# Fitting a minibinder to a GHMP kinase domain

The surface this binder covers is a mixture of strand edges, helix faces and short loops. It includes the exposed strand at the start of the target chain, a neighboring stretch of largely nonpolar helix, and residues near the chain's far end. The target is a GHMP kinase C-terminal domain-containing protein from Chloroflexota, possibly just one domain of it, and the binder is a 63-residue miniprotein.

Target sequence: MVEPVAIGAPLTLLIGDSGVRSETRLPVGEVRRRWAAEPARYEALFDAVGAVVARVRAALASGDRAELGRLLDENQALLQEIGVSSPELDRLVAAARGAGALGAKLSGAGWGGVMIALVDDERREAVRAALLEAGAARVLETVVA

Starting binder: MLPRFIPLIFNIKNYKKPFGDDYPDDEEEEIYEELEEIYDENKPGIYLVETDDYTKLVLVDPQ

Co-folded model of the target and the binder:
Amino acid sequence: MVEPVAIGAPLTLLIGDSGVRSETRLPVGEVRRRWAAEPARYEALFDAVGAVVARVRAALASGDRAELGRLLDENQALLQEIGVSSPELDRLVAAARGAGALGAKLSGAGWGGVMIALVDDERREAVRAALLEAGAARVLETVVA
Amino acid sequence: MLPRFIPLIFNIKNYKKPFGDDYPDDEEEEIYEELEEIYDENKPGIYLVETDDYTKLVLVDPQ
């Protein structure tokens, strides 16, 4: 099932490309192995991600950018605990947050790839510069309405 | 320049799926084709992708 999600206010996202690709194994396979070793822990983590998804849908619909930013950060912390982030992505996420992004998290399957940062007009260019300085291969921008 | 589809959040619902579920199947191909149609029709936005096995929020970028 594919359905549009209501967006109550425009969102500006910066997309930081870490320049790193997972070339030897898939993060999903590693997560499954960890889950098999610690099923109660990983099931609780997956349930927490599910709760974040529900709150993100509500924040998108209401246009609450501050809440959306907090939820992106919460999801990033959960993904780090699950083990799908990387030093490169962690550095980019920290740089974006330190420069004033409302929230930031990895995108895609993890272990390389891209991260996203939610920004307002005031901090957008500071966050872009911080991402480049932290080693992003490129920084792209999209506005979602 | 931008990727057409950017996964924002991914949540696994079926933890006990058999080994090998990480690879695309017919349902995944149908979802991808549906997202491609949305992109080709220039309908940017955030989309909920929901199956019995997972939930995703996916950004479809403007052309």
């Amino acid at each position: 099932m594919v359905e549009p999600v209501a967006i109550g206010a425009p969102l500006t996202l910066l997309i930081g490309d870490s320049g790193v690709r997972s070339e030897t194994r898939l993060p999903v396979g590693e997560v499954r192995r960890r889950w098999a070793a610690e099923p109660a822990r990983y099931e609780a983590l997956f349930d927490a991600v599910g709760a974040v998804v529900a709150r993100v849908r509500a924040a998108l619909a209401s246009g609450d950018r501050a809440e959306l930013g907090r939820l992106l950060d919460e999801n990033q912390a959960l993904l780090q605990e699950i083990g799908v982030s990387s030093p490169e992505l962690d550095r980019l996420v920290a740089a974006a947050r330190g420069a004033g992004a409302l929230g930031a998290k990895l995108s895609g399957a993890g272990w390389g790839g891209v991260m996203i940062a939610l920004v307002d007009d005031e901090r957008r260019e500071a966050v872009r510069a911080a991402l480049l300085e932290a080693g992003a291969a490129r920084v792209l921008e999209t506005v979602v309405a | 320049m931008l990727p057409r589809f950017i996964p924002l959040i991914f949540n696994i619902k079926n933890y006990k799926k058999p080994f090998g579920d990480d690879y695309p199947d017919d349902e995944e191909e149908e979802i991808y084709e549906e997202l491609e149609e949305i992109y080709d029709e220039n309908k940017p936005g955030i989309y909920l992708v929901e199956t019995d096995d997972y939930t995703k929020l996916v950004l479809v970028d403007p052309q």

Every structure and outcome here comes from computed predictions of the interface, and no affinity has been measured. Mutations are always in the binder, and each variant is built on and compared with the best design so far.

## L48H

What happens when histidine replaces leucine in the binder's second strand?

Result: L48H is predicted to be beneficial and is carried forward. Leu48 lies against target Met1 and pairs its backbone with target Glu3. His48 keeps both interactions and also reaches target Arg57, touching it and forming a hydrogen bond. A ring that offers both a flat face and polar atoms plausibly suits this partly charged spot.

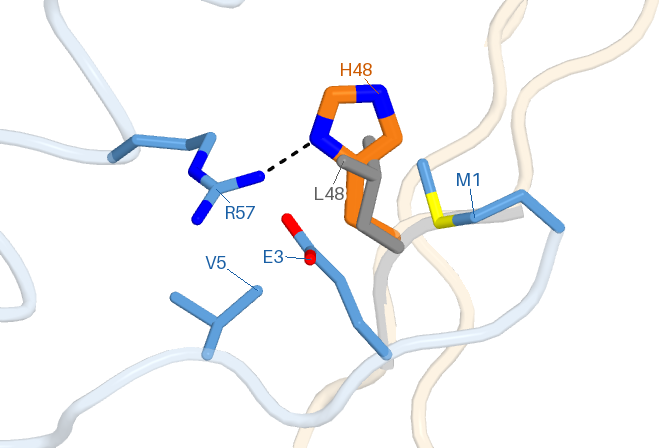
L48H beside target Met1, Glu3, Val5 and Arg57, with the old side chain gray, the new one orange and the target's residues blue. Dashes in these pictures mark polar contacts in a single prediction; the description keeps to bonds found in a majority of the models.

## N14Q

Does it matter if an amide side chain in a binder loop grows by one carbon?

Result: N14Q is predicted to be neutral and is not kept. Asn14 only grazes target Arg32, and Gln14 finds no lasting partner. Binder Phe19 picks up target Arg25, but position 14 itself seems to contribute little.

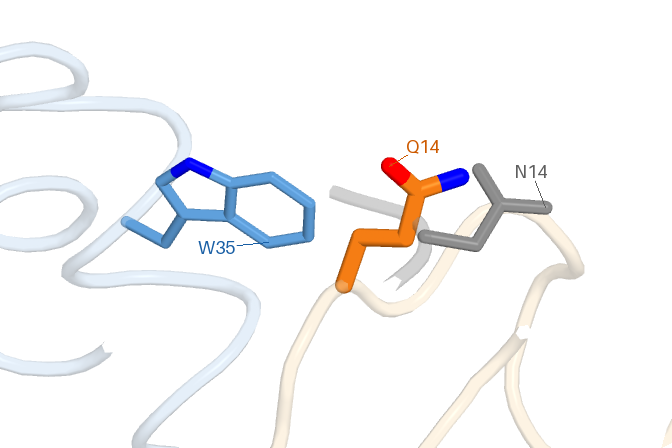
N14Q with target Trp35.

## I6K + I46Y

How does the binder respond to lysine in its first strand and tyrosine in its second?

Result: The variant scores far below the best design so far and is discarded. Ile6 normally rests on target Ile15, while Ile46 pairs its backbone with target Val5 and nestles among target Val5, Ile7, Leu60 and Val144. The variant cannot be placed reliably on the target, so its contacts are unknown. A charge at one greasy site or a bulky ring at the other could be responsible.

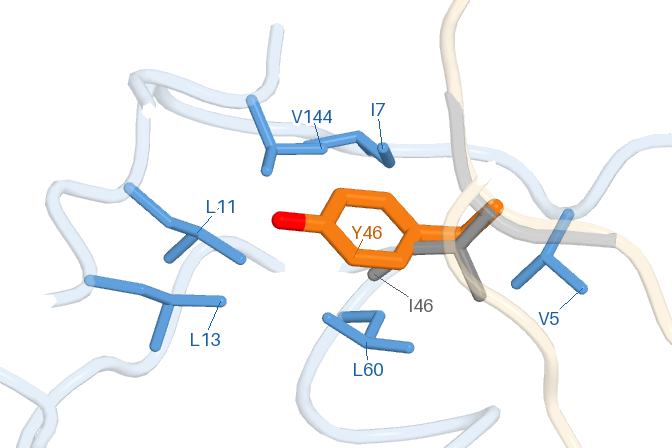
I46Y among target Val5, Ile7, Leu60 and Val144, with the variant laid onto the earlier design's pose.

## F10Y + F19W

What comes of enlarging two aromatic rings, in the binder's first strand and first helix?

Result: The pair is predicted to be tolerated, with no real gain, and is set aside. Phe10 touches target Ala109, whereas Tyr10 only skims it, along with target Val49 and Gly108. Position 19 moves from a faint contact with target Arg32 to a firmer one with target Val31. The two shifts may offset each other.

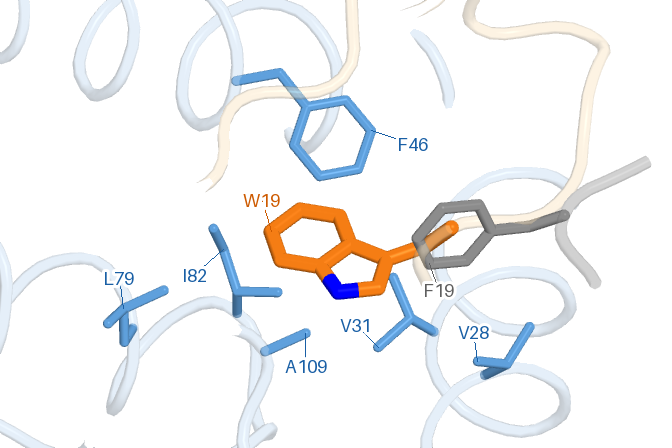
F19W near target Val28, Val31 and Phe46, with the old binder laid onto the new pose.

## I31F

How does phenylalanine fare in place of isoleucine in the binder's second helix?

Result: I31F ranks lower and is dropped. Ile31 leans on target Val2, but Phe31 holds no contact with the target. Binder Glu34 also leaves Val2, and binder Leu2 and Asp61 leave target Thr142. New contacts elsewhere, including binder Ile38 on Val2, suggest that the larger ring shifts how the helix sits.

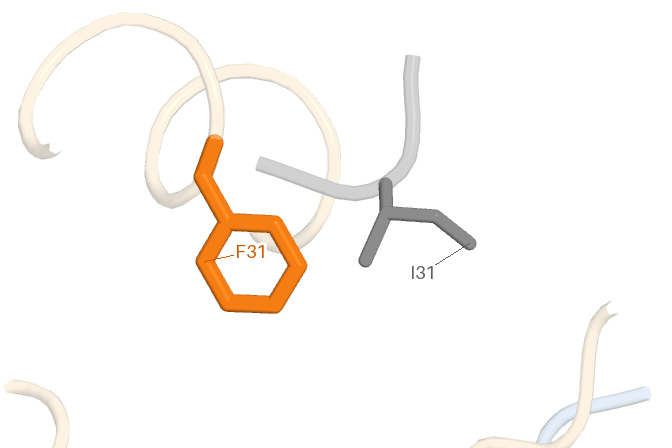
I31F, with the old binder laid onto the new pose and no target residue close enough to be drawn.

## N11A

What is the effect of trimming an asparagine in the binder's first strand to alanine?

Result: N11A is predicted to strengthen binding and joins L48H in the best design so far. Both residues touch target Val49. With alanine, binder Phe19 also meets target Val31, and binder Thr55 meets target Val53. A methyl group needs less room than an amide and has no polar atoms to satisfy, which may let the binder settle against this nonpolar helix face.

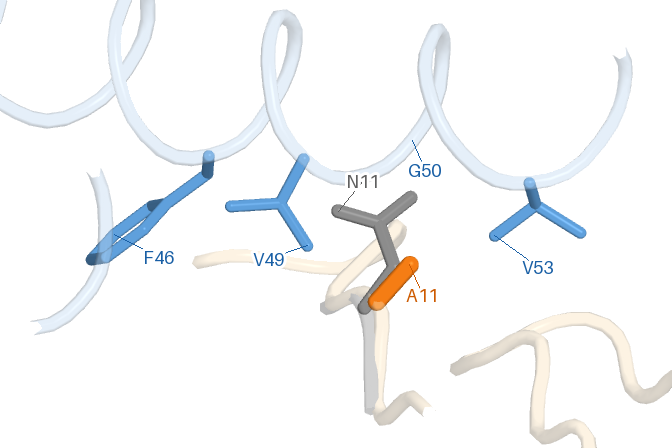
N11A beside target Phe46, Val49, Gly50 and Val53.

## H48W

What does a larger ring do at binder position 48?

Result: H48W scores level with the best design so far, so histidine stays. Trp48 keeps the backbone pairing with target Glu3 and the contact with target Arg57. It gives up the hydrogen bond to Arg57 but adds contact with target Met1 and Val53. Extra buried surface can apparently stand in for that bond.

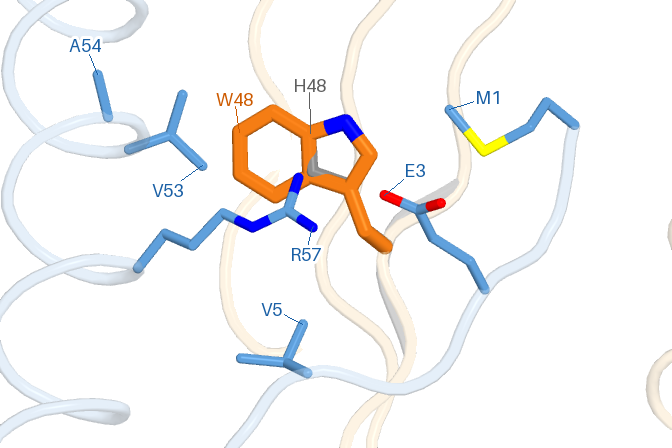
H48W with target Met1, Glu3, Val53 and Arg57.

## I46V

Does removing one carbon from binder Ile46 change anything?

Result: The mutation is predicted to be neutral and is not adopted. Val46 still pairs with the backbone of target Val5 and touches target Val5, Ile7 and Leu60, losing only Val144. Valine is branched, nonpolar and at home in strands, so it probably preserves what matters about isoleucine here.

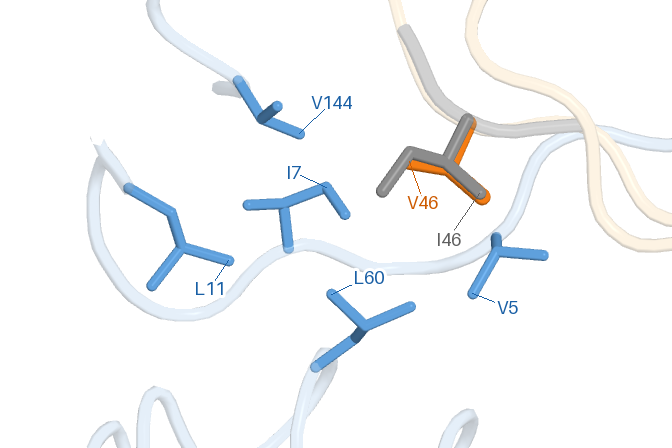
I46V among target Val5, Ile7, Leu60 and Val144.

## Y15P + T55E

What follows from proline in the binder's first helix and glutamate in its third strand?

Result: The combination is predicted to be advantageous, and both mutations are carried forward. Tyr15 touches target Trp35, Glu43 and Phe46 and hydrogen-bonds to target Asp47, while the compact Pro15 keeps only Trp35 and Phe46. Glu55 touches target Val53, as threonine does.

Nearby, binder Lys16 gains contact with Trp35 and a backbone hydrogen bond to target Arg32, and binder Pro18 reaches target Val28. Binder His48 loses its hydrogen bond to target Arg57. The first helix may be seated better, although neither mutation can be credited separately.

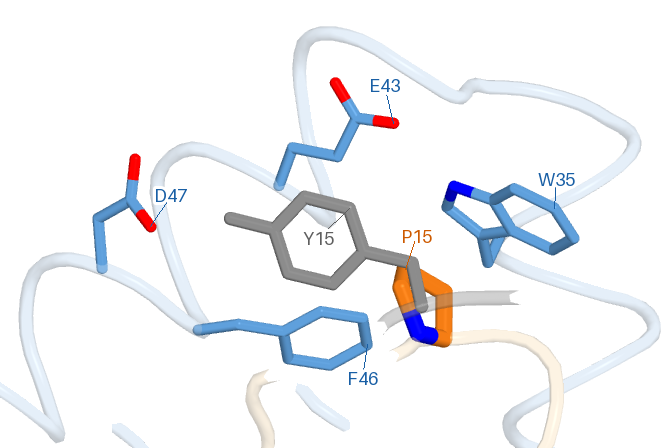
Y15P beside target Trp35, Glu43, Phe46 and Asp47.

## E50R

What does reversing a charge in the binder's second strand do?

Result: E50R ranks about the same and is left behind. Either residue pairs its backbone with target Met1. Arg50 also lies along Met1 and forms a salt bridge with target Glu3, but it brings positive charge close to target Arg57. Attraction and repulsion may roughly cancel.

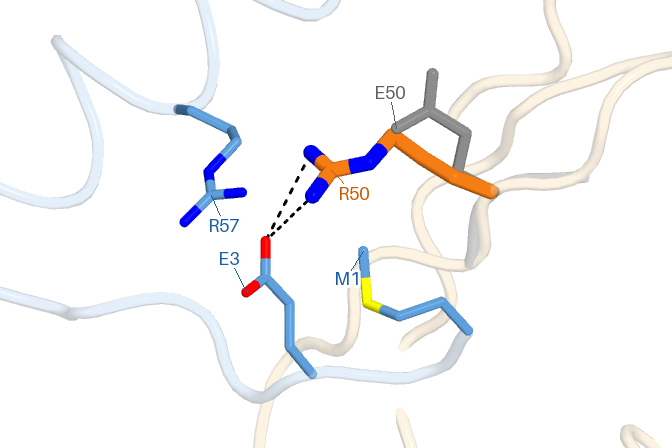
E50R with target Met1, Glu3 and Arg57.

## A11Y + E50D

How does the design take tyrosine at position 11 together with a shorter acid at position 50?

Result: The pair is predicted to be severely damaging and is rejected. Ala11 sits on target Val49, whereas Tyr11 meets target Phe46 and Gly50. Asp50 retains the backbone pairing with target Met1. Elsewhere, binder Pro18 leaves target Val28, binder Leu2 leaves target Thr142, and binder Asp22 loses its salt bridge to target Arg32. Crowding by tyrosine would fit the earlier benefit of alanine, but aspartate is not tested alone.

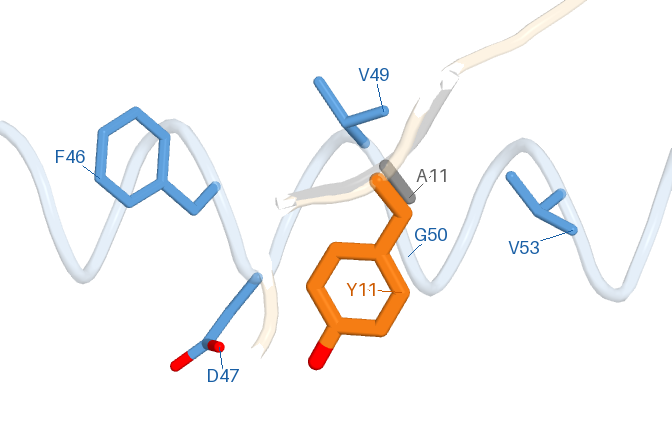
A11Y beside target Phe46, Val49, Gly50 and Val53.

## L57N

What happens when asparagine replaces leucine in the binder's third strand?

Result: L57N is predicted to weaken binding greatly, so leucine stays. Leu57 presses against target Val53, Val56 and Arg57. Asn57 makes only glancing contact with target Val5, Val53, Val56 and Leu60. Although similar in shape, the amide is polar, and it probably fills this hydrophobic patch poorly while finding little to replace the water it sheds.

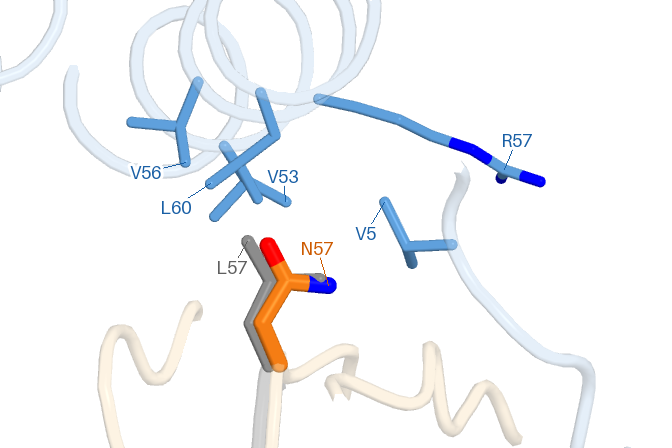
L57N among target Val5, Val53, Val56, Arg57 and Leu60.

## Y47F

What is the effect of removing the hydroxyl from binder Tyr47?

Result: Y47F is predicted to be deleterious and is not kept. Tyr47 spans target Val2, Glu3 and Pro4, while Phe47 misses Val2. Binder Leu2 and Leu59 also lose target Thr142 and Val144, respectively, though binder Leu8 gains backbone pairing with target Gly108. No hydrogen bond from the hydroxyl to the target is seen, so it may help by extending or positioning the ring.

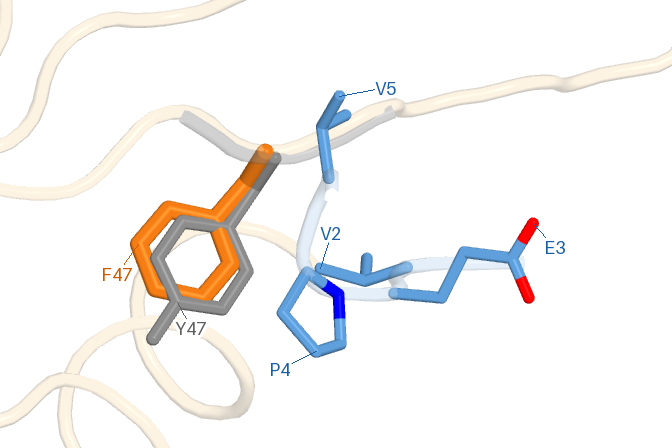
Y47F along target Val2, Glu3, Pro4 and Val5.

## I31F, on the updated design

How does I31F behave now that N11A, Y15P and T55E are present?

Result: It scores far below the best design so far and is dropped again. As before, Phe31 gives up the contact Ile31 makes with target Val2, and binder Asp61 loses its hydrogen bond to target Thr142. Binder Pro62 and Gln63 reach Thr142 instead, while the salt bridge from binder Asp22 to target Arg32 disappears. Two backgrounds now suggest that the ring disturbs the fit beyond its own site.

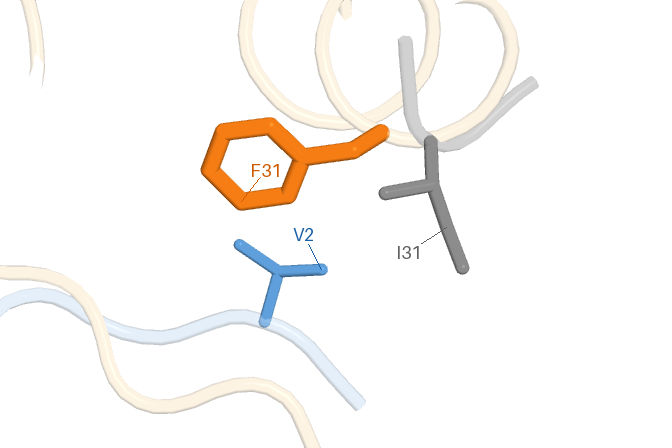
I31F near target Val2.

## I12L + L35V

What do two aliphatic swaps do, in the binder's first strand and second helix?

Result: The variant ranks much lower and is discarded. Leu12 touches target Phe46 just as Ile12 does, and Val35 loses only the faint contact of Leu35 with target Val2. These local changes hardly explain the drop. Binder Lys16 loses its backbone hydrogen bond to target Arg32, and binder Pro18 leaves target Val28 and Arg32, so either swap may be altering the binder's own packing.

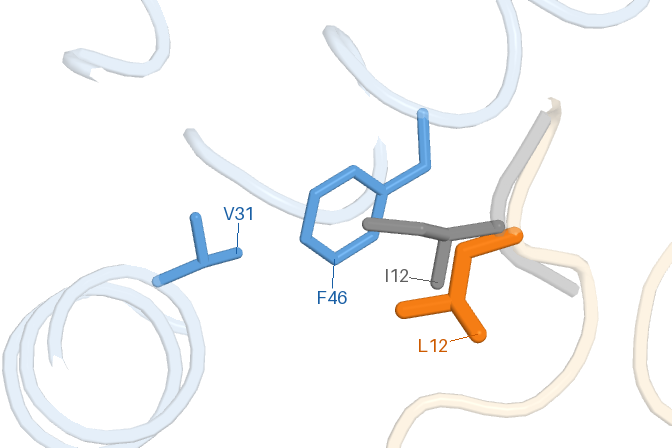
I12L with target Val31 and Phe46.

## I9F

How does an aromatic ring fare at position 9 of the binder's first strand?

Result: I9F is predicted to be tolerated without benefit, and isoleucine remains. Phe9 keeps the contacts of Ile9 with target Val53 and Val56 and extends to target Leu72, Asn75 and Lys105. The site evidently has room, yet touching more residues does not by itself improve the prediction.

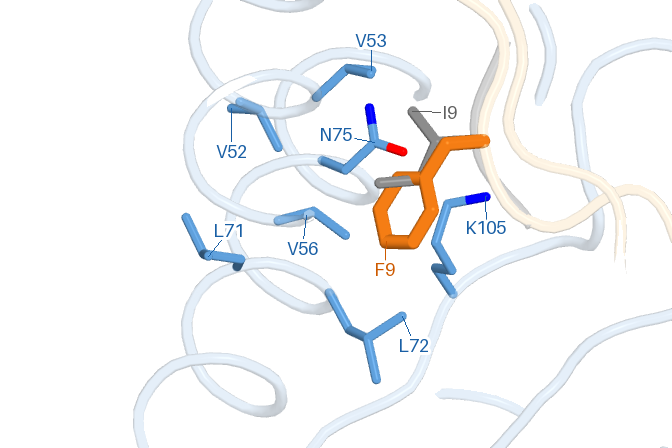
I9F among target Val53, Val56, Leu72, Asn75 and Lys105.

## I9L + P18I

What about leucine at position 9, with isoleucine replacing a proline in the binder's first helix?

Result: The variant scores above the best design so far and takes its place. Leu9 keeps target Val53 and Val56 and adds target Asn75. Ile18 gives up the contacts of Pro18 with target Val28, Val31 and Arg32, but binder Phe19 gains target Arg32, Trp35 and Phe46. Binder Lys16 and Asp22 lose their polar links to Arg32.

Replacing proline restores a backbone NH and may let the helix present Phe19 more fully. The share due to each mutation is unknown.

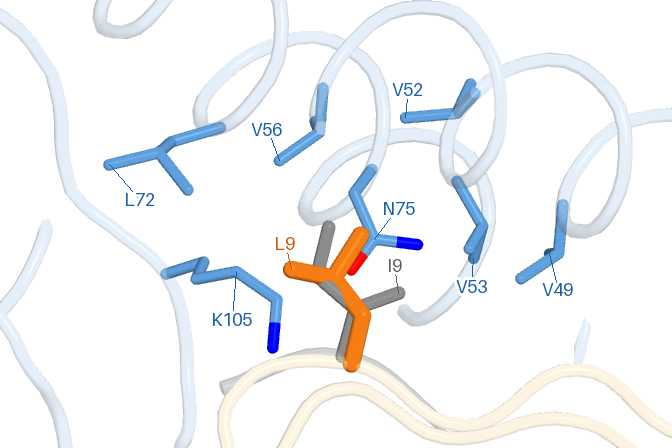
I9L among target Val53, Val56, Leu72, Asn75 and Lys105.

## F10L + F19L

What happens when binder Phe10 and Phe19 both become leucine?

Result: The pair is predicted to be neutral and is not taken forward. Position 10 merely brushes target Val49 either way. Leu19 reproduces the contacts of Phe19 with target Val28, Val31, Arg32, Trp35 and Phe46, including the backbone hydrogen bond to Arg32. Binder Glu55 also gains a salt bridge to target Arg57. Position 19 seems to need nonpolar bulk more than aromaticity.

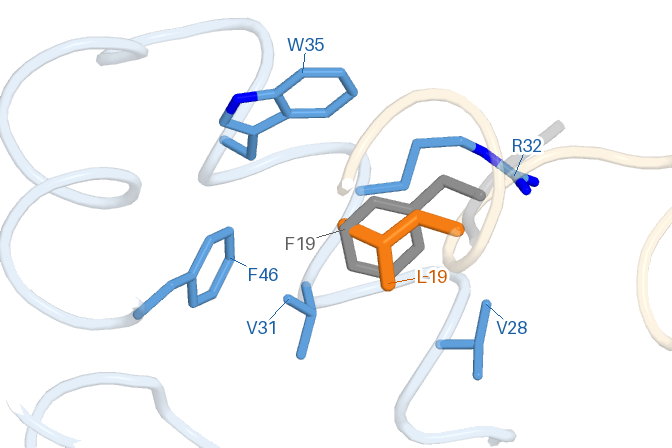
F19L among target Val28, Val31, Arg32, Trp35 and Phe46.

## L9H + Y47N

How do histidine at position 9 and asparagine at position 47 affect the design?

Result: Together they are predicted to be strongly deleterious, and neither is kept. His9 retains the contacts of Leu9 with target Val53, Val56 and Asn75, adding target Lys105 and a hydrogen bond to Asn75. Asn47 only skims target Val2, Glu3 and Pro4, which Tyr47 covers, and binder Leu2 leaves target Thr142. The Y47F outcome makes the missing tyrosine a likely contributor, though burying polar histidine may also carry a cost.

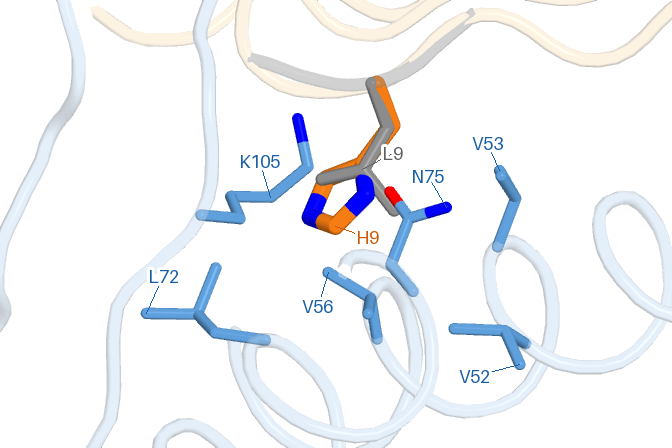
L9H among target Val53, Val56, Leu72, Asn75 and Lys105.

## The resulting design

The best design overall carries I9L + N11A + Y15P + P18I + L48H + T55E. It ranks far higher than the starting binder, and its interface is predicted with confidence.

Final binder: MLPRFIPLLFAIKNPKKIFGDDYPDDEEEEIYEELEEIYDENKPGIYHVETDDYEKLVLVDPQ

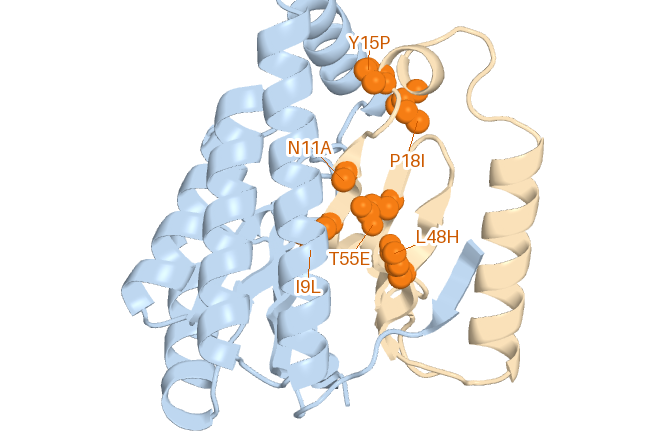
The final complex, with the target pale blue, the binder pale orange and the side chains that differ from the start as orange spheres.

## What this target wants from a binder

The predictions favor a strand that pairs with the target's opening residues, with binder positions 46, 48 and 50 bonding to the backbones of Val5, Glu3 and Met1. Position 46 suits isoleucine or valine, position 47 favors tyrosine, and position 48 does well with histidine or tryptophan, both of which reach target Arg57.

Against the target helix bearing Val49, Val53 and Val56, they favor alanine at binder position 11, leucine at 57 and a sizeable nonpolar residue at 9. Around target Trp35 and Phe46, the favored arrangement combines binder Ile12, Pro15 and either phenylalanine or leucine at 19. Binder Pro7 and Leu8 add backbone hydrogen bonds to target Ser107 and Lys105, and binder Ile6 covers target Ile15.

They disfavor asparagine at binder position 57 and phenylalanine at 31 or 47. The pairs I6K + I46Y, A11Y + E50D, I12L + L35V and L9H + Y47N are also best avoided, although blame within each is unresolved. Overall, the predictions favor well-fitted nonpolar side chains around paired strands, and an added salt bridge or a wider spread of contacts does not guarantee a gain.